# Fitting a helical minibinder to a Trifolium exonuclease-domain protein

How does one small protein cover a surface that is partly oily and partly charged? This site on a 3'-5' exonuclease domain-containing protein from Trifolium combines strands rich in valine, leucine and isoleucine with helices and loops bearing aromatic rings, arginines and glutamates. Burying nonpolar groups is generally favorable, but polar groups that lose their water need new partners.

Target sequence: MPSIVDRDRFYNHRDYTVNLHGNEIIVTVTSVASVVRKWLNAALFFRRSYIQQNRLIVGLGVQWTPGGRDPPADTLQLCIGRRCLIFQLAHATYVPRILRNFLRNRNYTFVGFWNHSDRRKLKSPELQLEMYRDPLDLRLYAVAEDEDDDENLAGASVDEIV

Starting minibinder, 84 residues: MKEEIKEKLEYFRDYFKENKDLSLEEVKSVFAKVIILYKQITNSKIAQNLVELFIAEILLEYVNKKTLDSAIEFISSIIEELDK

A model of the two together, with the target as the first chain:
């Protein structure tokens, strides 16, 4: 069973350690741009060899509160290595430039599950966060295998697969 | 039924253990099915969200290190928890 331990509580963020079935993941929750900047700098440095080889793969999720006409995203989730960031966009004063550049970088592979609206939600007038391409949706790979007659080469490219 | 889900998870765990040269497409397909099964047996929305993001690390390890150890550990731990 997954477990969560509240290890550190700071005035500008919280860190949680989650045991996801034997895999320890450290989750940082914040709405503060400087925390996001520091988190992302550390994550990119940790994965610098993969970045130099154009082999970085990033977990990406977006959430919003249903209601109204096309509500903007209120949370951006990133996973790099065994560290996750939950950036509470709804409470943020601004988005740091390093994060804007990170999302638009065409050499990173972004991956998620059931994410068909995520790129559009981030690009919204309120956020103006652009991604070079849609993140990969892993859900589609479960459907595609069940239909043997379909060779699903759609969305398959060196940049999207790896 | 939880027994049916456990049997499917055991099949997928063994599939990852027994096949060392799976295509990346096959790895994506199998783990996508594992995530779907996991969402049927867990009540934790946080855990479900983290698994969906954790797939990036599974894929990165396979592409760069040619190992599925983290995926196998994840599936094995779920199977052990289903044995009440």
């Amino acid at each position: 069973m997954p477990s969560i331990v509240d290890r550190d509580r700071f005035y500008n963020h919280r860190d949680y350690t989650v045991n996801l079935h034997g895999n320890e993941i450290i989750v940082t929750v914040t709405s503060v741009a400087s925390v996001v900047r520091k988190w992302l700098n550390a994550a990119l440095f940790f994965r610098r060899s993969y970045i130099q080889q154009n082999r970085l793969i990033v977990g990406l999720g977006v959430q919003w509160t249903p209601g109204g006409r096309d509500p903007p995203a209120d949370t951006l989730q990133l996973c790099i290595g065994r560290r996750c960031l939950i950036f509470q966009l709804a409470h943020a004063t601004y988005v740091p430039r390093i994060l804007r550049n990170f999302l638009r970088n065409r050499n990173y592979t972004f991956v998620g599950f059931w994410n068909h609206s995520d790129r559009r939600k981030l690009k919204s007038p309120e956020l103006q966060l652009e991604m070079y391409r849609d993140p990969l949706d892993l859900r589609l790979y479960a459907v595609a295998e069940d239909e043997d007659d379909d060779e699903n080469l759609a969305g398959a490219s060196v940049d999207e697969i790896v | 039924m939880k027994e049916e889900i456990k049997e499917k998870l055991e099949y997928f765990r063994d599939y990852f253990k027994e096949n060392k040269d799976l295509s990346l497409e096959e790895v994506k397909s199998v783990f996508a099915k594992v995530i779907i099964l996991y969402k049927q047996i867990t009540n934790s929305k946080i855990a479900q969200n983290l698994v969906e993001l954790f797939i990036a690390e599974i894929l990165l390890e396979y592409v760069n290190k040619k190992t599925l150890d983290s995926a196998i550990e994840f599936i094995s731990s779920i199977i052990e928890e289903l044995d009440k």

All structures and binding outcomes here come from computation, and none has been measured. Each round makes substitutions in the current lead, the best binder so far, and is judged against it.

## Round 1: Glu57Tyr and Glu81Leu

Q: What happens when Glu57Tyr and Glu81Leu replace two acidic side chains?

A: Predicted affinity decreases sharply. Binder Glu57, on helix 3, forms a salt bridge with target Arg47, while binder Glu81, on helix 4, hydrogen bonds to the target's His21 and Met1 backbone. Losing these polar partnerships may be costly, but the variant has no reliable modelled placement, and neither substitution can be blamed individually.

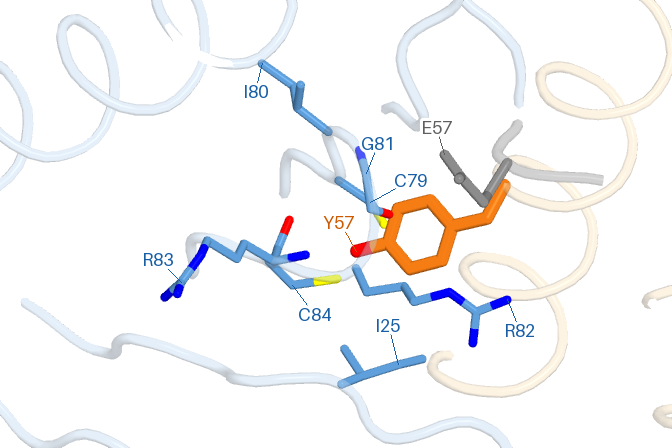
Glu57Tyr overlaid on the earlier pose near target Gly81 and Arg82, with the old side chain gray, the new one orange and target residues blue. Here and below, any dashes link polar atoms that lie close in one sampled model; a bond that most other predictions lack is treated as absent in the text.

## Round 2: Ala32Ile and Asn64Met

Q: How does the binder fare with Ala32Ile on helix 2 and Asn64Met on helix 3?

A: There is a large decrease in predicted affinity. Isoleucine touches target Leu138 and Ala142 as alanine does, but binder Lys28 and Ser29 lose their hydrogen bonds to target Tyr141, perhaps because the branched side chain needs more room. Methionine reaches target Gln53 yet gives up asparagine's hydrogen bond to target Arg55. Either change could contribute.

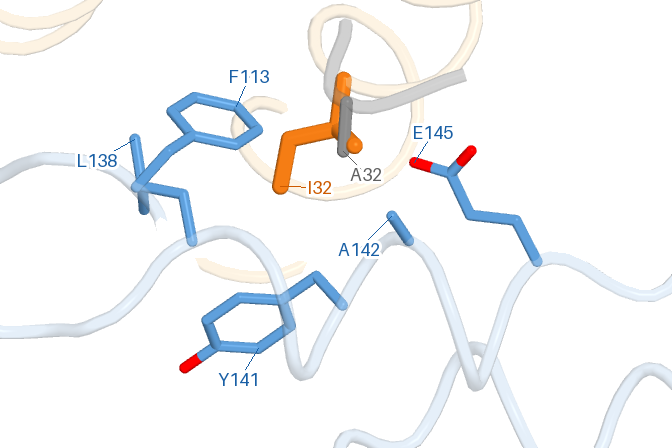
Ala32Ile beside target Leu138, Tyr141 and Ala142.

## Round 3: Leu60Ala

Q: What does shortening a helix 3 side chain with Leu60Ala do?

A: Predicted affinity increases, and this becomes the current lead. Leucine rests against target Tyr50 and Ile57, whereas alanine keeps only Ile57. Binder Asn64 loses its hydrogen bond to target Arg55, but new ones link binder Asn49 to target Gln77 and binder Glu57 to the target's Gly81 backbone. The smaller side chain may let the helix settle more comfortably.

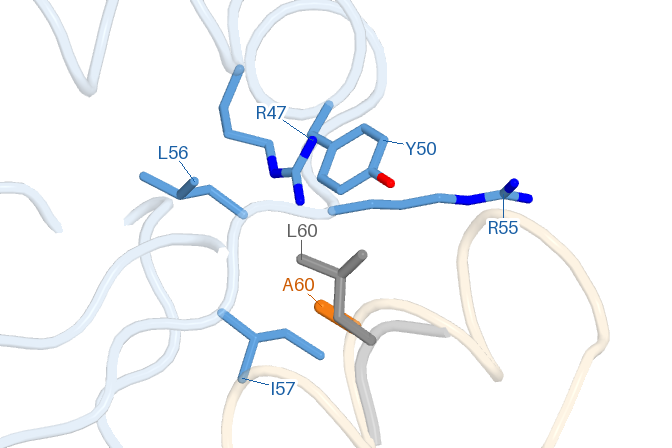
Leu60Ala near target Tyr50, Arg55 and Ile57.

## Round 4: Ala32Tyr

Q: How does an aromatic ring, introduced by Ala32Tyr, suit helix 2?

A: It decreases predicted affinity. Tyrosine trades alanine's contacts with target Leu138 and Ala142 for target Phe113 and Arg139. Binder Lys33 and Ile36 lose touch with target Ala142 and Phe113, respectively, suggesting that the ring disturbs its neighbors' fit.

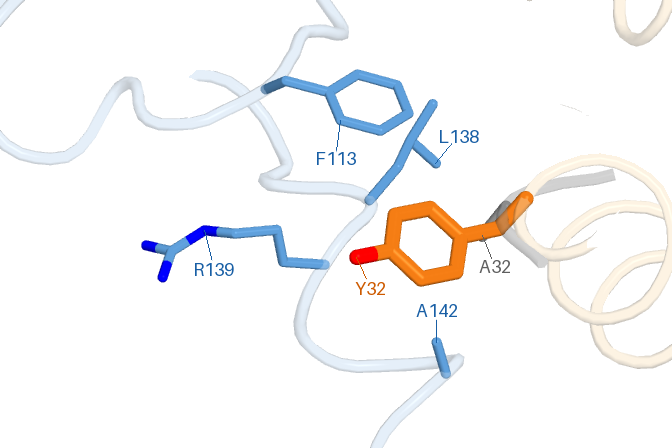
Ala32Tyr among target Phe113, Leu138, Arg139 and Ala142.

## Round 5: Ala32Ser

Q: What about adding a hydroxyl there with Ala32Ser?

A: Predicted affinity is essentially unchanged. Serine stays against target Ala142 and hydrogen bonds to the backbone of target Leu138, while the bond between binder Asn49 and target Gln77 disappears. A small polar group appears to fit without net benefit, so alanine stays.

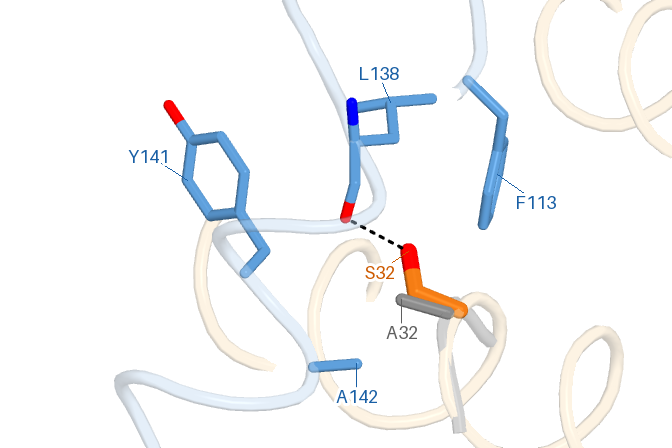
Ala32Ser next to target Leu138 and Ala142.

## Round 6: Leu59Lys

Q: What follows when Leu59Lys puts a positive charge on helix 3?

A: Predicted affinity decreases steeply. The original leucine lies against target Ile57 and Val111, both nonpolar strand residues. No dependable bound arrangement emerges for lysine. A likely reason is that its charge would have to shed water beside side chains that offer nothing in exchange.

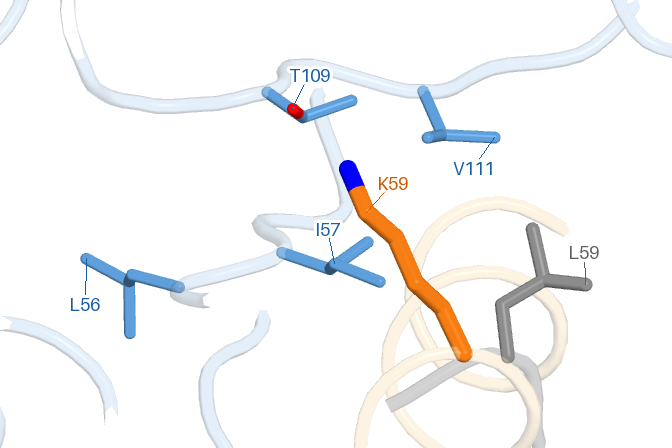
Leu59Lys superimposed on the earlier pose near target Ile57 and Val111.

## Round 7: Ser29Gln

Q: Does a longer polar side chain on helix 2, Ser29Gln, matter?

A: Predicted affinity holds about level. In the current lead, serine hydrogen bonds to target Glu145. Glutamine instead lies against target Tyr141 and Glu145 without that bond. The exchange seems roughly even and is not kept.

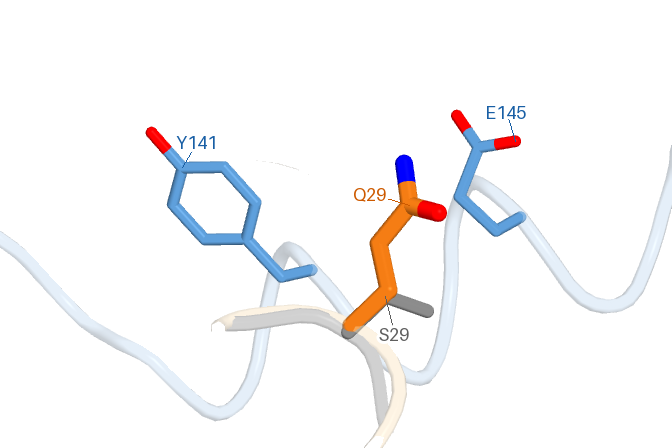
Ser29Gln alongside target Tyr141 and Glu145.

## Round 8: Asn49Arg

Q: What is the effect of Asn49Arg on helix 3?

A: Little changes in predicted affinity. Arginine preserves asparagine's hydrogen bond to target Gln77 and adds packing against it, but binder Glu57 loses its bond to the target's Gly81 backbone. Gains and losses may cancel, and asparagine remains.

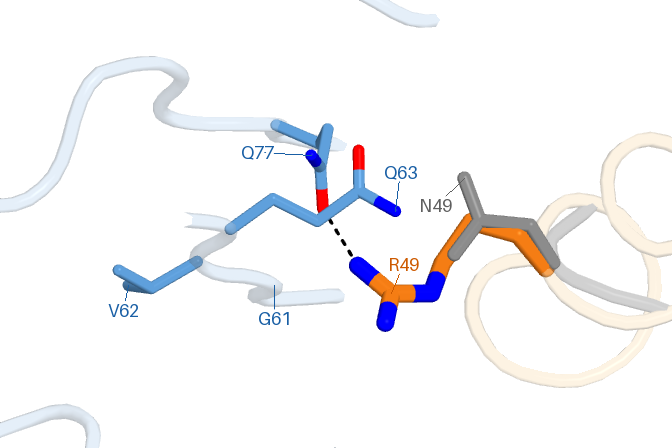
Asn49Arg near target Gln63 and Gln77.

## Round 9: Ala32Ile and Tyr38Asn

Q: How does helix 2 respond to Ala32Ile together with Tyr38Asn?

A: The pair greatly decreases predicted affinity. Isoleucine adds target Phe113 to alanine's contacts, while asparagine retains the hydrogen bond to target His21 but loses tyrosine's packing there. The binder shifts, and its Lys28 again loses the bond to target Tyr141. Crowding at binder position 32 would fit the earlier rounds, although isoleucine is never tested alone.

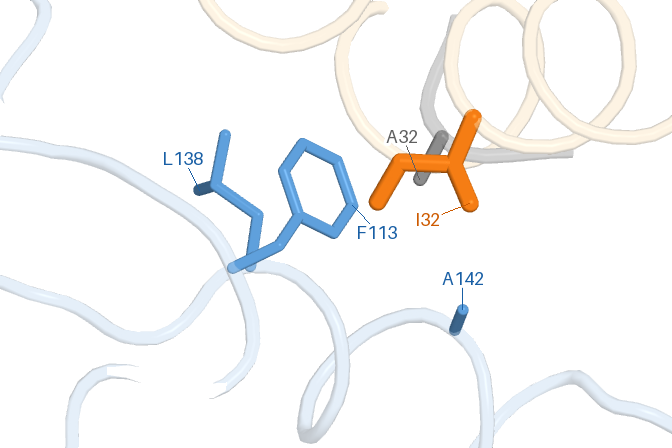
Ala32Ile facing target Phe113, Leu138 and Ala142.

## Round 10: Glu7Met

Q: What comes of removing a helix 1 charge with Glu7Met?

A: Predicted affinity stays about the same. Neither glutamate nor methionine makes lasting contact with the target, which probably explains the indifference. The substitution is not carried forward.

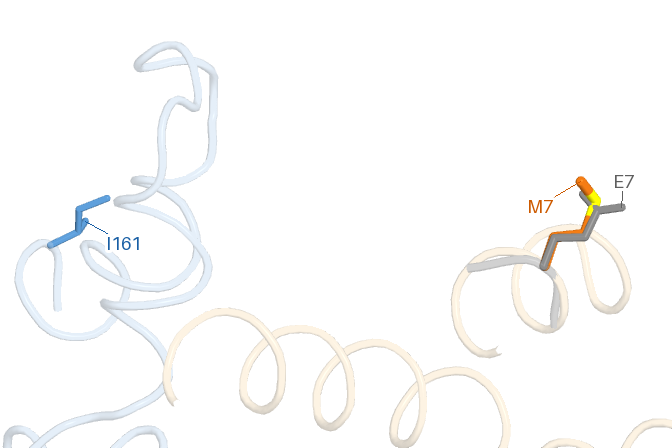
Glu7Met shown with target Ile161.

## Round 11: Leu50His and Leu59Asp

Q: What if Leu50His and Leu59Asp make helix 3 more polar?

A: A severe decrease in predicted affinity follows. In the current lead, binder Leu50 meets target Val18, and binder Leu59 meets target Ile57 and Val111. The variant cannot be placed with confidence. Polar groups plausibly suit these oily patches poorly, though the two effects cannot be separated.

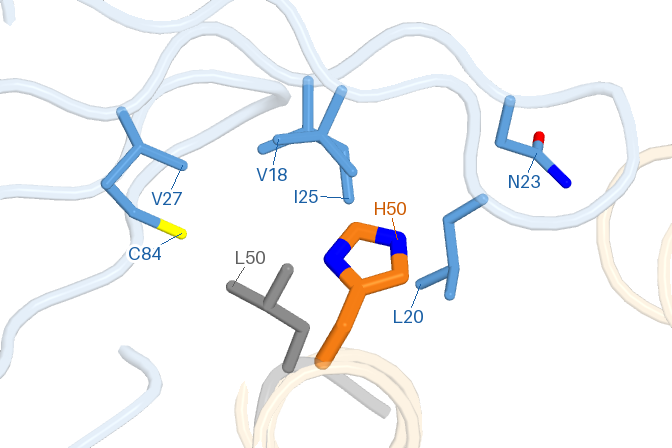
Leu50His laid onto the earlier pose near target Val18, Leu20 and Val27.

## Round 12: Tyr11Arg and Ala32Gly

Q: Where do Tyr11Arg and Ala32Gly leave the design?

A: Predicted affinity is much as before, and neither is kept. Binder position 11, on helix 1, has no persistent target contact with either side chain. Without alanine's methyl group against target Leu138 and Ala142, glycine only grazes them and target Phe113, so that packing appears dispensable.

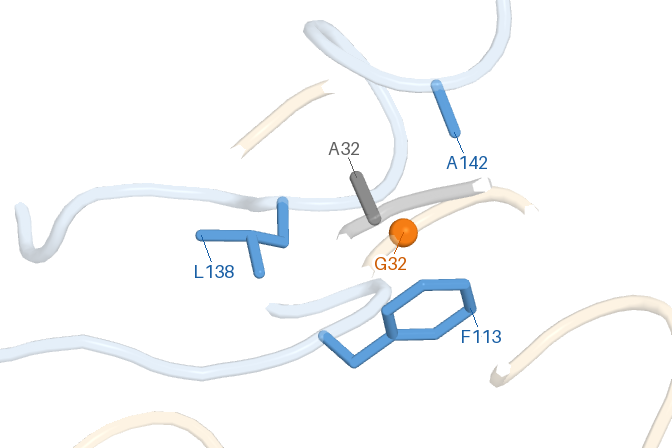
Ala32Gly opposite target Phe113, Leu138 and Ala142.

## Round 13: Ala32Gly and Lys65Asn

Q: And when Ala32Gly is paired with Lys65Asn on helix 3?

A: Predicted affinity increases, and both join Leu60Ala in the current lead. Glycine again only brushes the target, and asparagine, like lysine, scarcely reaches target Tyr50. Binder Ala56 switches from target Ile57 and Val58 to Val111, while binder Leu50 gains target Leu20 and binder Ala60 gains target Tyr50. Helix 3 may be resettling, but the contacts do not clearly explain the gain, which belongs to the pair.

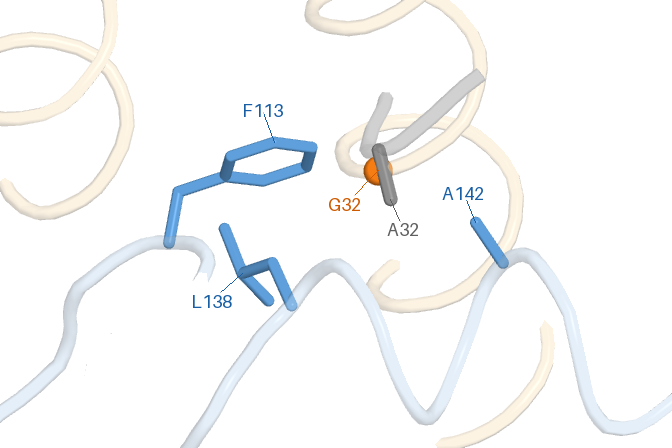
Ala32Gly with target Phe113, Leu138 and Ala142.

## Round 14: Glu25Asp and Val63Glu

Q: What do Glu25Asp on helix 2 and Val63Glu on helix 3 bring?

A: They leave predicted affinity roughly unchanged and are set aside. Aspartate maintains the contact with target Tyr141. The new glutamate keeps valine's contact with target Arg55 but not Ile57. Its charge may be tolerable beside arginine, although no salt bridge appears.

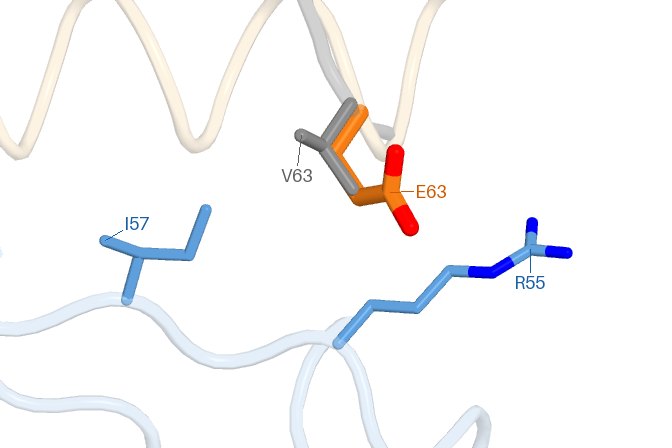
Val63Glu beside target Arg55 and Ile57.

## Round 15: Leu59Phe and Ile78Arg

Q: How do the larger side chains of Leu59Phe and Ile78Arg fare?

A: Together they decrease predicted affinity. Phenylalanine keeps leucine's contact with target Ile57 and reaches target Leu138, but binder Leu53 and Ala56 part from target Gly59 and Val111, respectively. On helix 4, arginine only skims target His21, against which isoleucine rests. Crowding by the ring, looser helix 4 packing or both could be responsible.

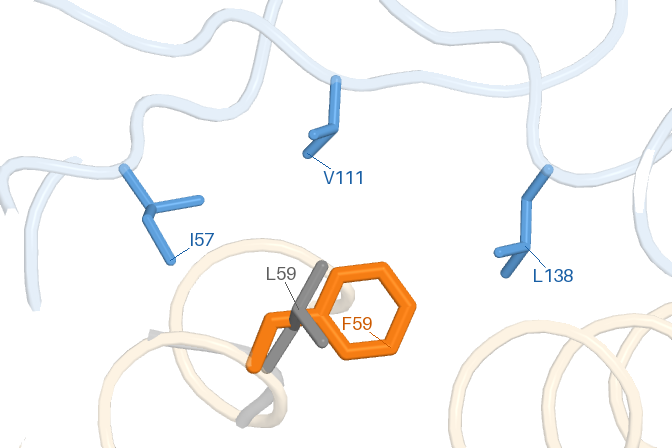
Leu59Phe among target Ile57, Val111 and Leu138.

## Round 16: Ile35Val and Glu81Asp

Q: What happens when Ile35Val and Glu81Asp each remove one carbon?

A: No clear change in predicted affinity results, and the current lead stands. On helix 2, valine still meets target Phe113. On helix 4, aspartate retains the hydrogen bond to the target's Met1 backbone but loses target His21. That particular link to histidine seems inessential.

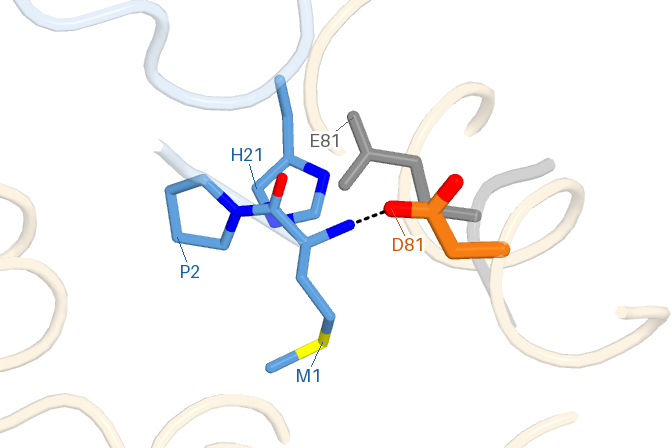
Glu81Asp near target Met1, Pro2 and His21.

## Round 17: Thr42Asp

Q: What does Thr42Asp do in a binder loop?

A: Predicted affinity remains similar. Threonine hardly reaches target Met1, whereas aspartate lies against it. Extra contact with a potentially flexible chain end may be worth little, and threonine stays.

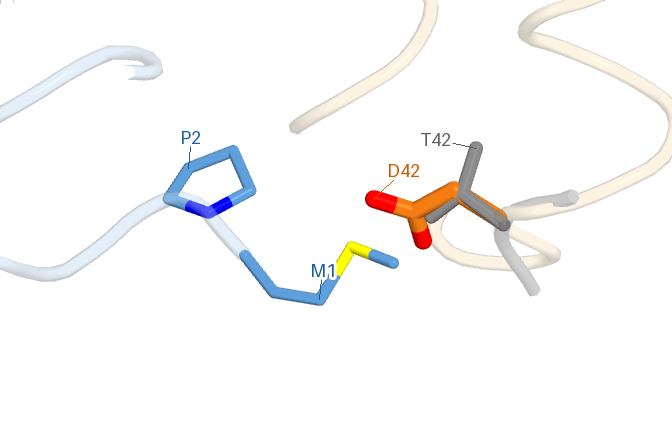
Thr42Asp next to target Met1 and Pro2.

## The resulting design

The best design overall comes from round 13. It carries Ala32Gly, Leu60Ala and Lys65Asn, and its predicted affinity is higher than that of the starting binder.

Final sequence: MKEEIKEKLEYFRDYFKENKDLSLEEVKSVFGKVIILYKQITNSKIAQNLVELFIAEILAEYVNNKTLDSAIEFISSIIEELDK

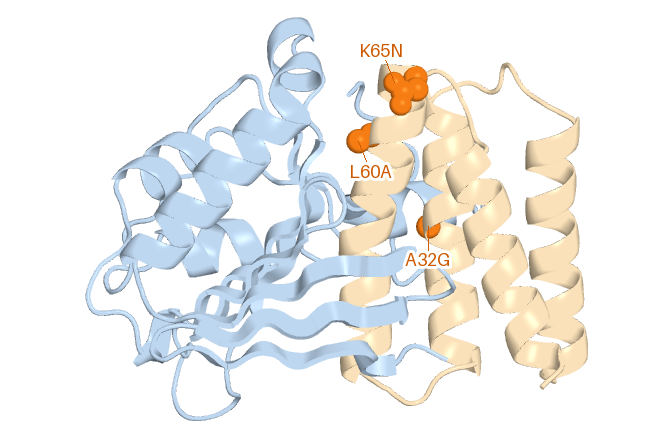
The final complex, with the target pale blue, the binder pale orange and the changes Ala32Gly, Leu60Ala and Lys65Asn as orange spheres.

## What this target wants from a binder

The predictions favor a nonpolar face on helix 3 against the target's strands. Binder Leu50, Leu53, Phe54 and Leu59 supply much of it, with the clearest evidence at position 59, where lysine alone sharply decreases predicted affinity. On helix 2, binder Ile35 and Ile36 cover target Phe113.

They also favor small side chains at two binder positions. Alanine outperforms leucine at 60. Position 32 accepts glycine, alanine or serine, while every variant with isoleucine or tyrosine there has lower predicted affinity. Asn65 is supported only in combination with Gly32.

Around this core, the modelled interface pairs binder Glu57, Glu61 and Lys33 with target Arg47, Arg82 and Glu145, respectively, and surrounds target His21 with binder Tyr38, Ile78 and Glu81. None of these is tested alone, so keeping their chemistry is the cautious choice. Binder positions 7, 29, 42 and 49 tolerate the substitutions tried. Overall, the predictions favor preserving the polar partnerships while avoiding charge against the oily strands and bulk at binder position 32.